Mutations in a nanobody designed against a fungal peptide hydrolase

Target, a peptide hydrolase from Dothideomycetes (possibly one domain of it): MGGSSTNVDGVGALNYQRALDIARNTEGDLDPNVRDYLERVLAEIWSRVQQHPDSYVLSKDEFAVFNFYVRRFEGHPESEAAIARYWQSAQEPSRT

Starting nanobody (VHH): EVQLVESGGGLVQAGGSLRLSCVASGITISGHAMAWYRQPPGNERDWVATIFGSKTYYADSVKGRFTVSRDNAKNTLYLQMNSLEPEDTATYYCWDQDDQIWGQGTLVTVSS

In silico complex, binder last:
Amino acid sequence: MGGSSTNVDGVGALNYQRALDIARNTEGDLDPNVRDYLERVLAEIWSRVQQHPDSYVLSKDEFAVFNFYVRRFEGHPESEAAIARYWQSAQEPSRT
Amino acid sequence: EVQLVESGGGLVQAGGSLRLSCVASGITISGHAMAWYRQPPGNERDWVATIFGSKTYYADSVKGRFTVSRDNAKNTLYLQMNSLEPEDTATYYCWDQDDQIWGQGTLVTVSS
């Protein structure tokens, strides 16, 4: 249900929402611990996309992290396909 | 009352241009993930374009021809459609992901 947490000394537990909140509200350089957390999450998301490049649908939380780094994937066909699948699915009502 | 109201649809010849507007009232759309969808006659609703912060995304079928933009002062989302093709014929809907609200749609008909 909730995302997994990685405990980080002196910062408390990070999750997608907390890390993105810090990143979005930071002027200048991002705290290295928050950056490292987001980079690991991004790598995991990208790995899941690459395992199922024609079908993986990002969750809303995954898309928020992915969108934060989207310039890194600019022009990449698998990234463009994943974005299109996200928006196509986002408009559909949730089912159980 | 919260609503999104699309306008600017109509009949246009292939190769033409049209600009759609989506005016929001009762909410502020600045900073929201805002998107355009279209439903061709007899088909499912398809994603067209999104603006999210400073970033824009486009479906492959419209890339290079359509431009999504936002005017925060007017609380309005736009879709500039150039080089229109008959396959672009559809009802176009505005959607606010943050508030989960749809507009009522505006019909675009592109004749050959």

The site was a mostly helical surface of the target. The binder's framework, CDR2 and CDR3 gathered around target W87 and its neighbors, while CDR2 also reached target F63, N67, V70 and I83. Residues are numbered sequentially along each chain, not by an antibody scheme. All structures and binding outcomes were computed, not measured. Each variant was made from, and compared with, the best design so far, called the template.

G53->D, in CDR2, was predicted to strengthen binding. The glycine had made no steady contact, whereas the aspartate formed a salt bridge with target R24 and a hydrogen bond to target N67. The gain probably came from placing a carboxylate within reach of an unused positive charge. This variant became the template.

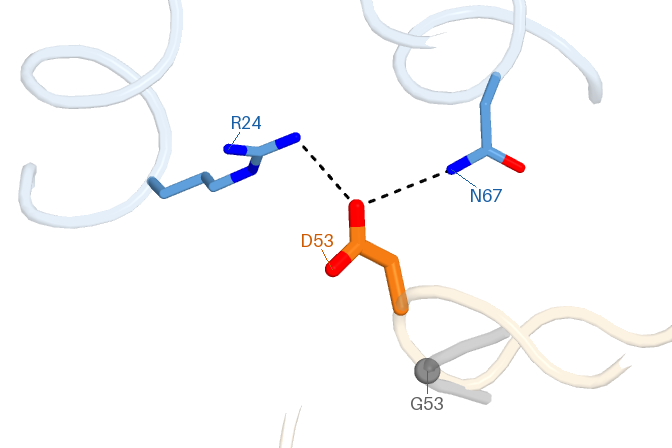
G53->D beside target R24 and N67, with the old side chain in gray, the new one in orange and target residues in blue. Only one of the repeated predictions is pictured each time, with dashes for its possible hydrogen bonds; the text goes by what most predictions agree on, which may be fewer bonds.

F52->Y, also in CDR2, ranked better and was carried forward. Both rings lay against target F63 and N67, so the contacts did not explain the improvement. Tyrosine preserved the aromatic surface while adding a hydroxyl, for which no hydrogen bond was seen.

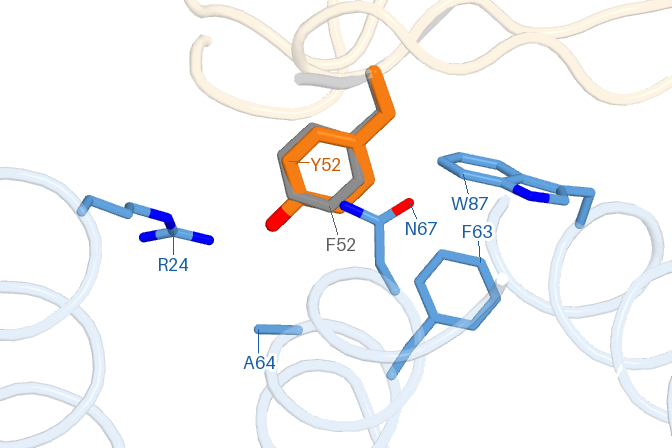
F52->Y with target R24, F63, A64, N67 and W87.

T50->I/Y52->H/Y57->F, all in CDR2, was a far poorer predicted binder and could not be placed confidently on the target. In the template, binder T50 touched target W87, and binder Y57 lay across target F63, N67, V70 and I83 while hydrogen bonding to N67. Phenylalanine could not supply that bond, and histidine offered a smaller, more polar ring at 52, but the effects could not be separated.

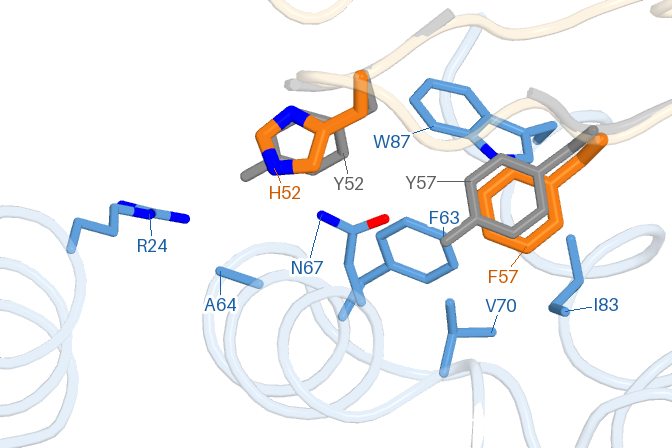
Y57->F and Y52->H laid onto the template's pose, near target F63, N67, V70 and I83.

T50->I/Y52->S/Y57->S also came out far behind in the prediction, with no reliable binding mode. Serines in place of both tyrosines would have removed much of the surface that covered target F63, N67, V70 and I83. The contribution of the isoleucine remained unknown.

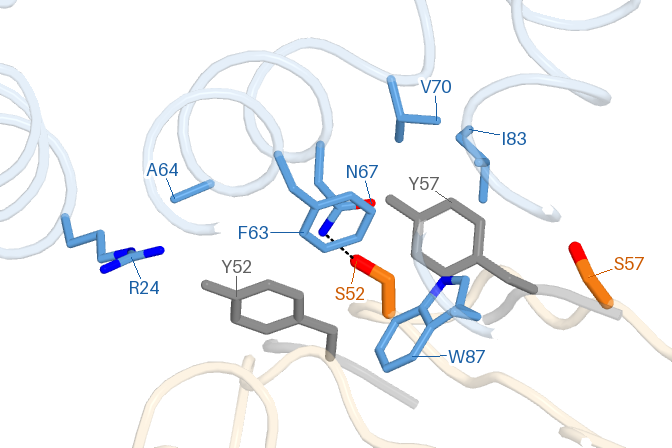
Y57->S and Y52->S near target F63, N67, V70 and I83.

T50->V/K55->M/Q97->Y was predicted to bind better and became the template. Binder V50 kept the contact with target W87, with a methyl replacing the threonine hydroxyl. Binder M55, in CDR2, still lay against target V70 but gave up the lysine's hydrogen bonds to the backbone of target N67 and F68. In CDR3, Y97 touched target K60 and W87 and hydrogen bonded to target Y86, as the glutamine had. Elsewhere, binder R45 stopped packing against target Q91, and binder Y57 lost target F63. More nonpolar surface beside W87 and V70 may have helped, but no single mutation could be credited.

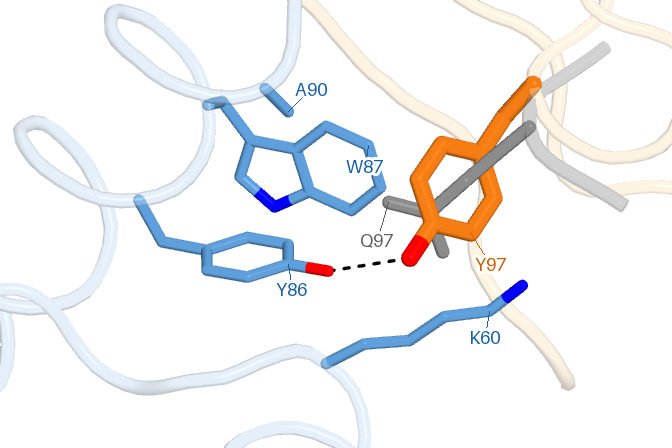
Q97->Y with target K60, Y86, W87 and A90.

V50->M/M55->S/W95->F ranked much worse, and its position on the target was uncertain. Binder W95, in CDR3, had spanned target W87, A90 and Q91, an area that phenylalanine might cover less fully. The longer methionine could also have crowded W87, and serine at 55 may have fallen short of target V70.

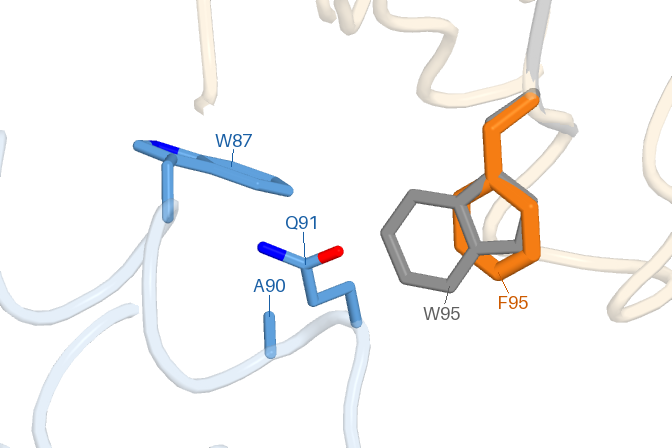
W95->F laid onto the template's pose, near target W87, A90 and Q91.

Y52->E was predicted to weaken binding sharply. The tyrosine, which in this template touched target W87 as well as F63 and N67, gave way to a glutamate that only hydrogen bonded to N67. Binder Y57 lost its hold on N67, and the bridge from binder D53 to target R24 disappeared. New contacts with target R71 and Y86 did not compensate. A carboxylate appeared ill suited to this aromatic patch, where the ring may also have steadied its CDR2 neighbors.

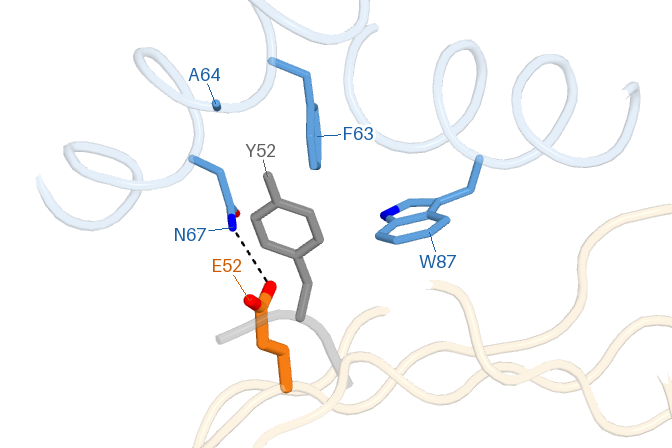
Y52->E with target F63, A64, N67 and W87.

Y57->F/W95->Y/Y97->E was predicted to bind far worse and yielded no trustworthy complex. It removed the hydroxyl available to target N67, shrank the ring against target W87, A90 and Q91, and introduced a charge beside W87. Glutamate at 97 might in principle have paired with target K60, but any such benefit was hidden in this combination.

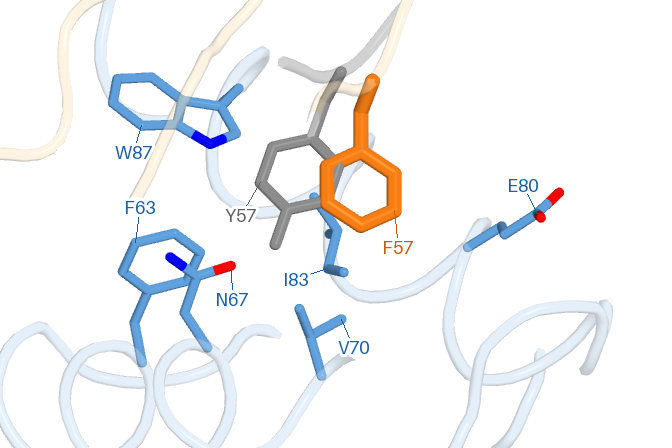
Y57->F near target F63, N67, V70 and I83.

A33->K/Y52->L/D53->E came out well behind, without a dependable predicted placement. Binder A33, in CDR1, had only grazed target W87, and lysine brought length and charge to that spot. Leucine removed the ring that had met target F63, N67 and W87, while glutamate retained the charge facing target R24. The blame could not be assigned from this variant.

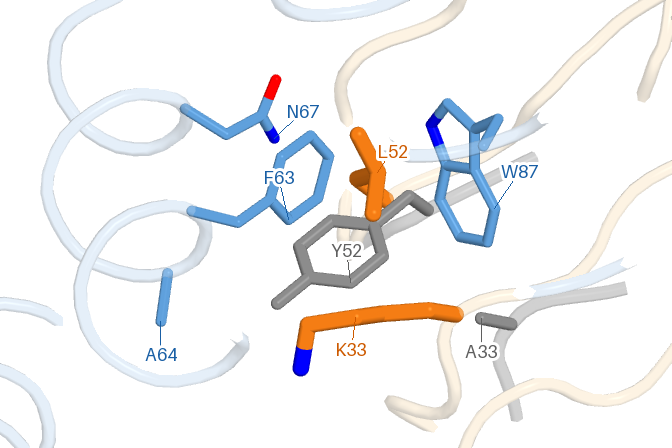
Y52->L and A33->K near target F63, A64, N67 and W87.

Y57->N was a much poorer predicted binder, for which the model settled on no convincing arrangement. Asparagine can form hydrogen bonds, but it was probably too short and polar to reach target N67 while also covering the nonpolar target V70 and I83, as tyrosine had done.

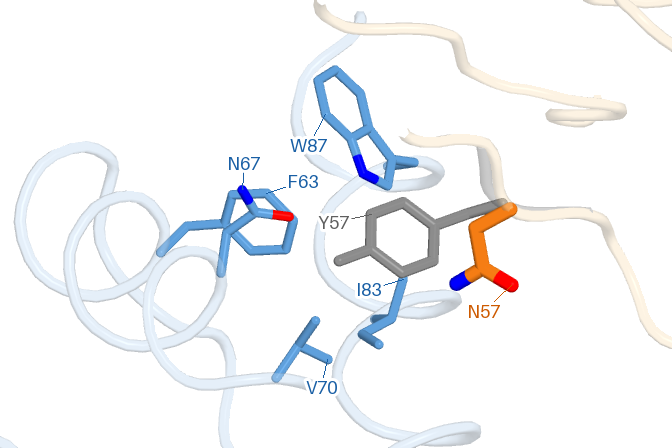
Y57->N laid onto the template's pose, near target N67, V70 and I83.

Y97->I ranked about level with the template and was not adopted. Isoleucine stayed against target W87 but lost target K60 and the hydrogen bond to target Y86. Nearby contacts were reshuffled: binder Y57 exchanged target V70 for F63 and W87, binder W47 gained packing against target Q88, binder Y37 stopped packing against W87, and the salt bridge from binder K63 to target E80 was lost. Neither a ring nor the bond to Y86 seemed essential at 97.

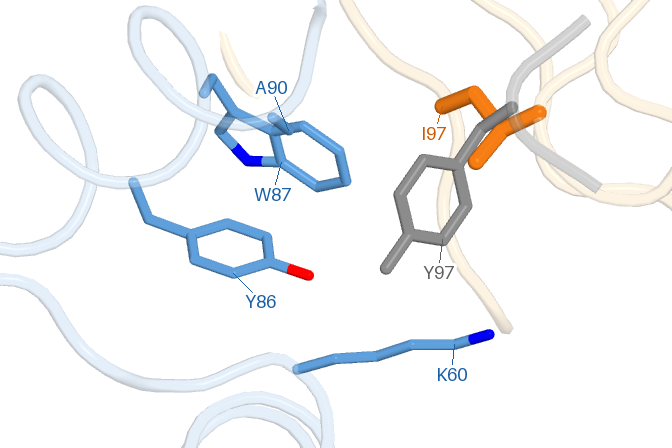
Y97->I with target K60, Y86, W87 and A90.

Y52->M ranked far worse. Methionine kept target F63 and N67, but left W87 for V70 and I83 as the binder shifted. Binder D53 formed a salt bridge with target R71, while framework Y37 lost its hydrogen bond to the target W87 backbone and framework R45 lost its backbone bond to target Q88. Hydrophobicity alone was apparently insufficient at 52, where a flat, rigid ring may have helped set the binder's orientation.

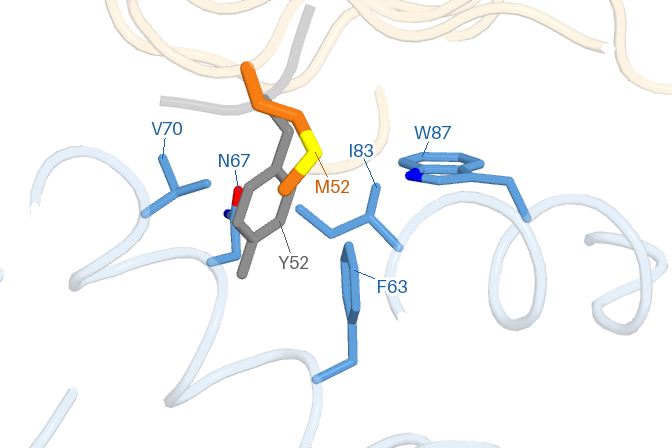
Y52->M with the template laid onto the new pose, near target F63, N67, V70, I83 and W87.

Y52->R/M55->L/Y97->Q was predicted to weaken binding greatly, and no credible binding mode emerged. Arginine put a flexible, charged side chain where a ring had met target F63 and W87, and leucine changed the shape facing target V70. Because glutamine at 97 had been accommodated in earlier templates, position 52 was the likeliest cause, though it was not isolated.

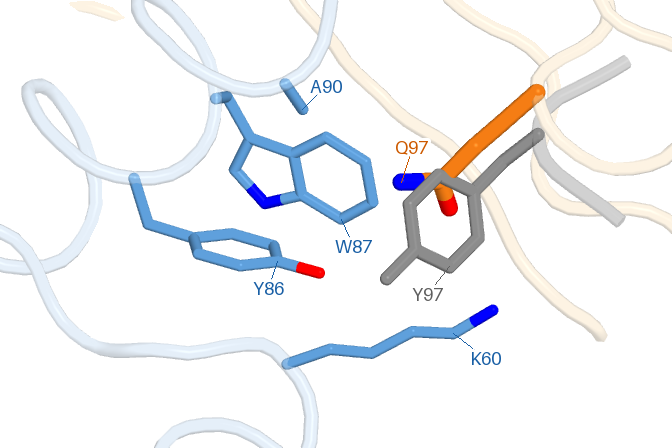
Y97->Q near target K60, Y86, W87 and A90.

Y57->F on its own came out far behind in the prediction. Without the hydroxyl, the ring no longer bonded to target N67 or touched V70, and lay instead against target E80, I83 and A84. The whole binder moved, gaining other contacts around target W87 but losing the hydrogen bonds from binder Y37 to W87 and from binder R45 to target Q88. Together with the asparagine result, this suggested that position 57 needed both the ring and its polar tip.

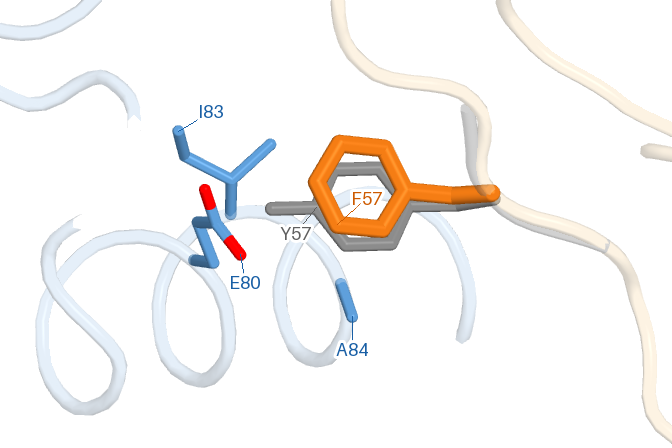
Y57->F with the template laid onto the new pose, near target E80, I83 and A84.

D53->E left predicted binding essentially unchanged, and the aspartate was retained. Both acids formed the salt bridge with target R24, suggesting that charge mattered more than exact length, perhaps because the long arginine could adjust.

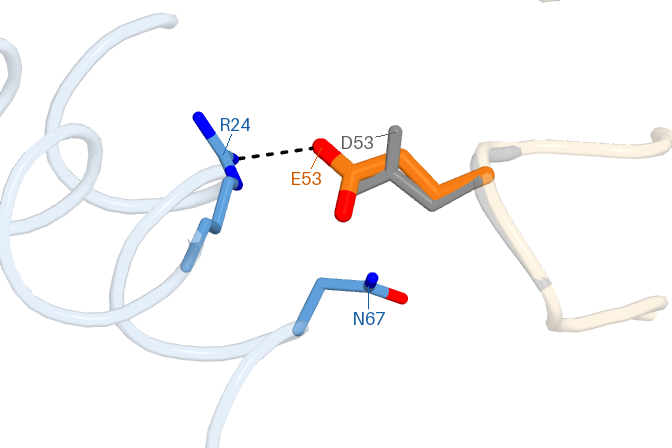
D53->E with target R24 and N67.

Y52->L/Y57->M/Y97->W was a far poorer predicted binder. Binder W97 kept the tyrosine's contacts and added target F63 and A64. However, binder L52 left target N67 and W87, touching F63 and V70, and binder M57 moved from N67 and V70 to target E80, I83 and A84. The binder shifted and lost the backbone hydrogen bonds involving its Y37 and R45. Broader contact at 97 therefore did not rescue a variant lacking both CDR2 tyrosines.

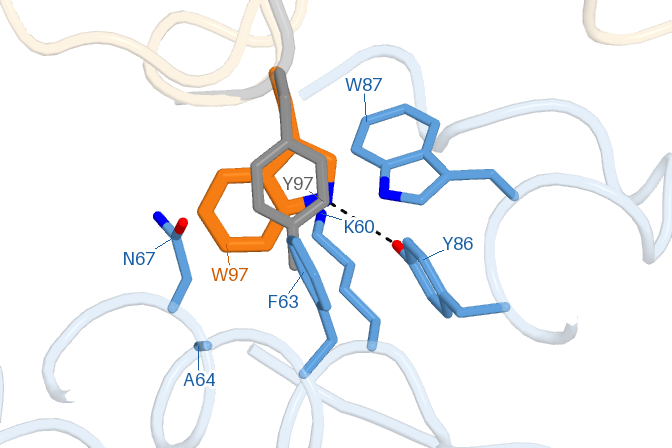
Y97->W with the template laid onto the new pose, near target K60, F63, A64, Y86 and W87.

V50->R/D53->W/Y57->M was predicted to bind much worse, and its docking was unresolved. It placed a large charged residue at the valine's contact with target W87, removed the acid paired with target R24, and eliminated the hydroxyl bonded to target N67. Any of these could have contributed.

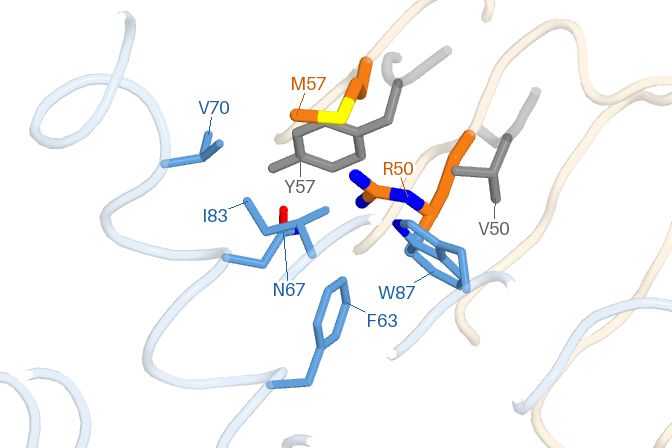
Y57->M and V50->R near target F63, N67, V70, I83 and W87.

Y52->Q/Y57->D/Y97->F ranked far below the template, again without a reliable complex. Polar side chains replaced the rings that had covered target F63, V70 and I83. Phenylalanine at 97 could not bond to target Y86, but isoleucine had been tolerated without that bond, which pointed toward the CDR2 mutations.

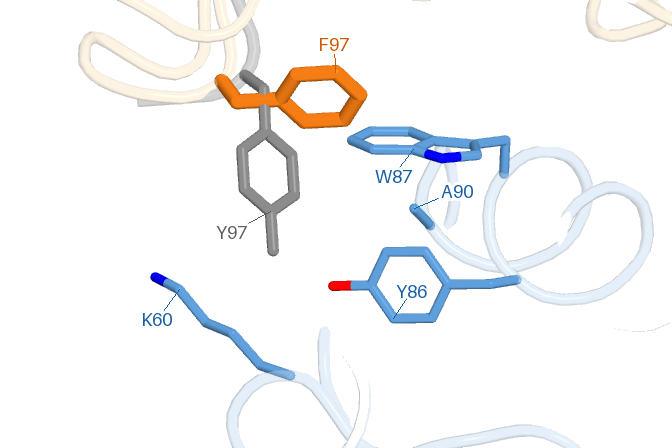
Y97->F laid onto the template's pose, near target K60, Y86, W87 and A90.

Y52->T was predicted to weaken binding severely. The short threonine made no lasting contact where tyrosine had met target F63, N67 and W87. Binder D53 also lost its bridge to target R24, binder Y57 its packing against N67, and binder Y97 its contact with target K60. These wider losses supported the inference that the ring at 52 helped hold neighboring residues in place.

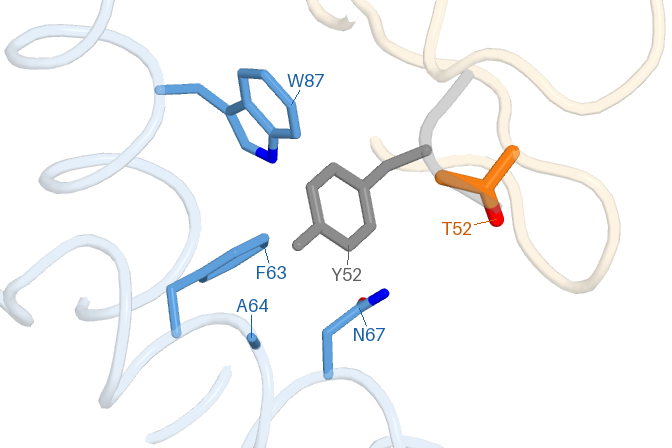
Y52->T with target F63, A64, N67 and W87.

The best design overall carried T50->V/F52->Y/G53->D/K55->M/Q97->Y. It ranked far better than the starting nanobody, and its interface was predicted with confidence.

Final sequence: EVQLVESGGGLVQAGGSLRLSCVASGITISGHAMAWYRQPPGNERDWVAVIYDSMTYYADSVKGRFTVSRDNAKNTLYLQMNSLEPEDTATYYCWDYDDQIWGQGTLVTVSS

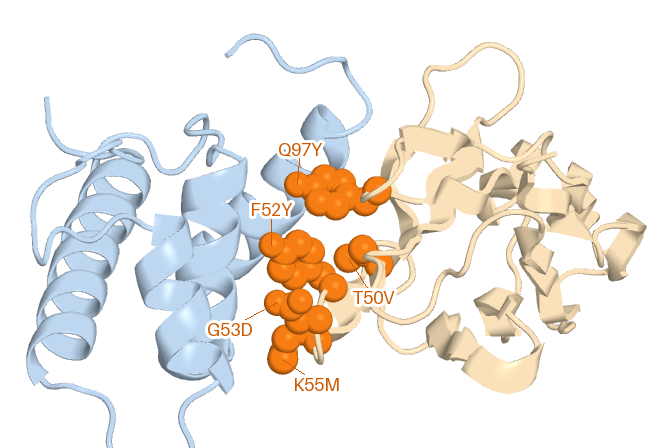
The final complex, with the target in pale blue, the binder in pale orange and the side chains that differ from the start as orange spheres.

For this target, the predictions favored a binder with an aromatic ring at 52, preferably tyrosine, against target F63, N67 and W87, and a tyrosine at 57 to cover target V70 and I83 while hydrogen bonding to N67. They favored an acid at 53, either aspartate or glutamate, opposite target R24. Binder V50, M55 and Y97 were beneficial as a set, and isoleucine served about equally well at 97. Binder Y37, R45, W47, W95 and W102 completed the modelled interface along target A84 to Q91, although none was tested alone. The predictions argued against nonaromatic residues at 52, against removing either the ring or the hydroxyl at 57, and against trading the framework's backbone hydrogen bonds with target W87 and Q88 for new contacts in a shifted pose.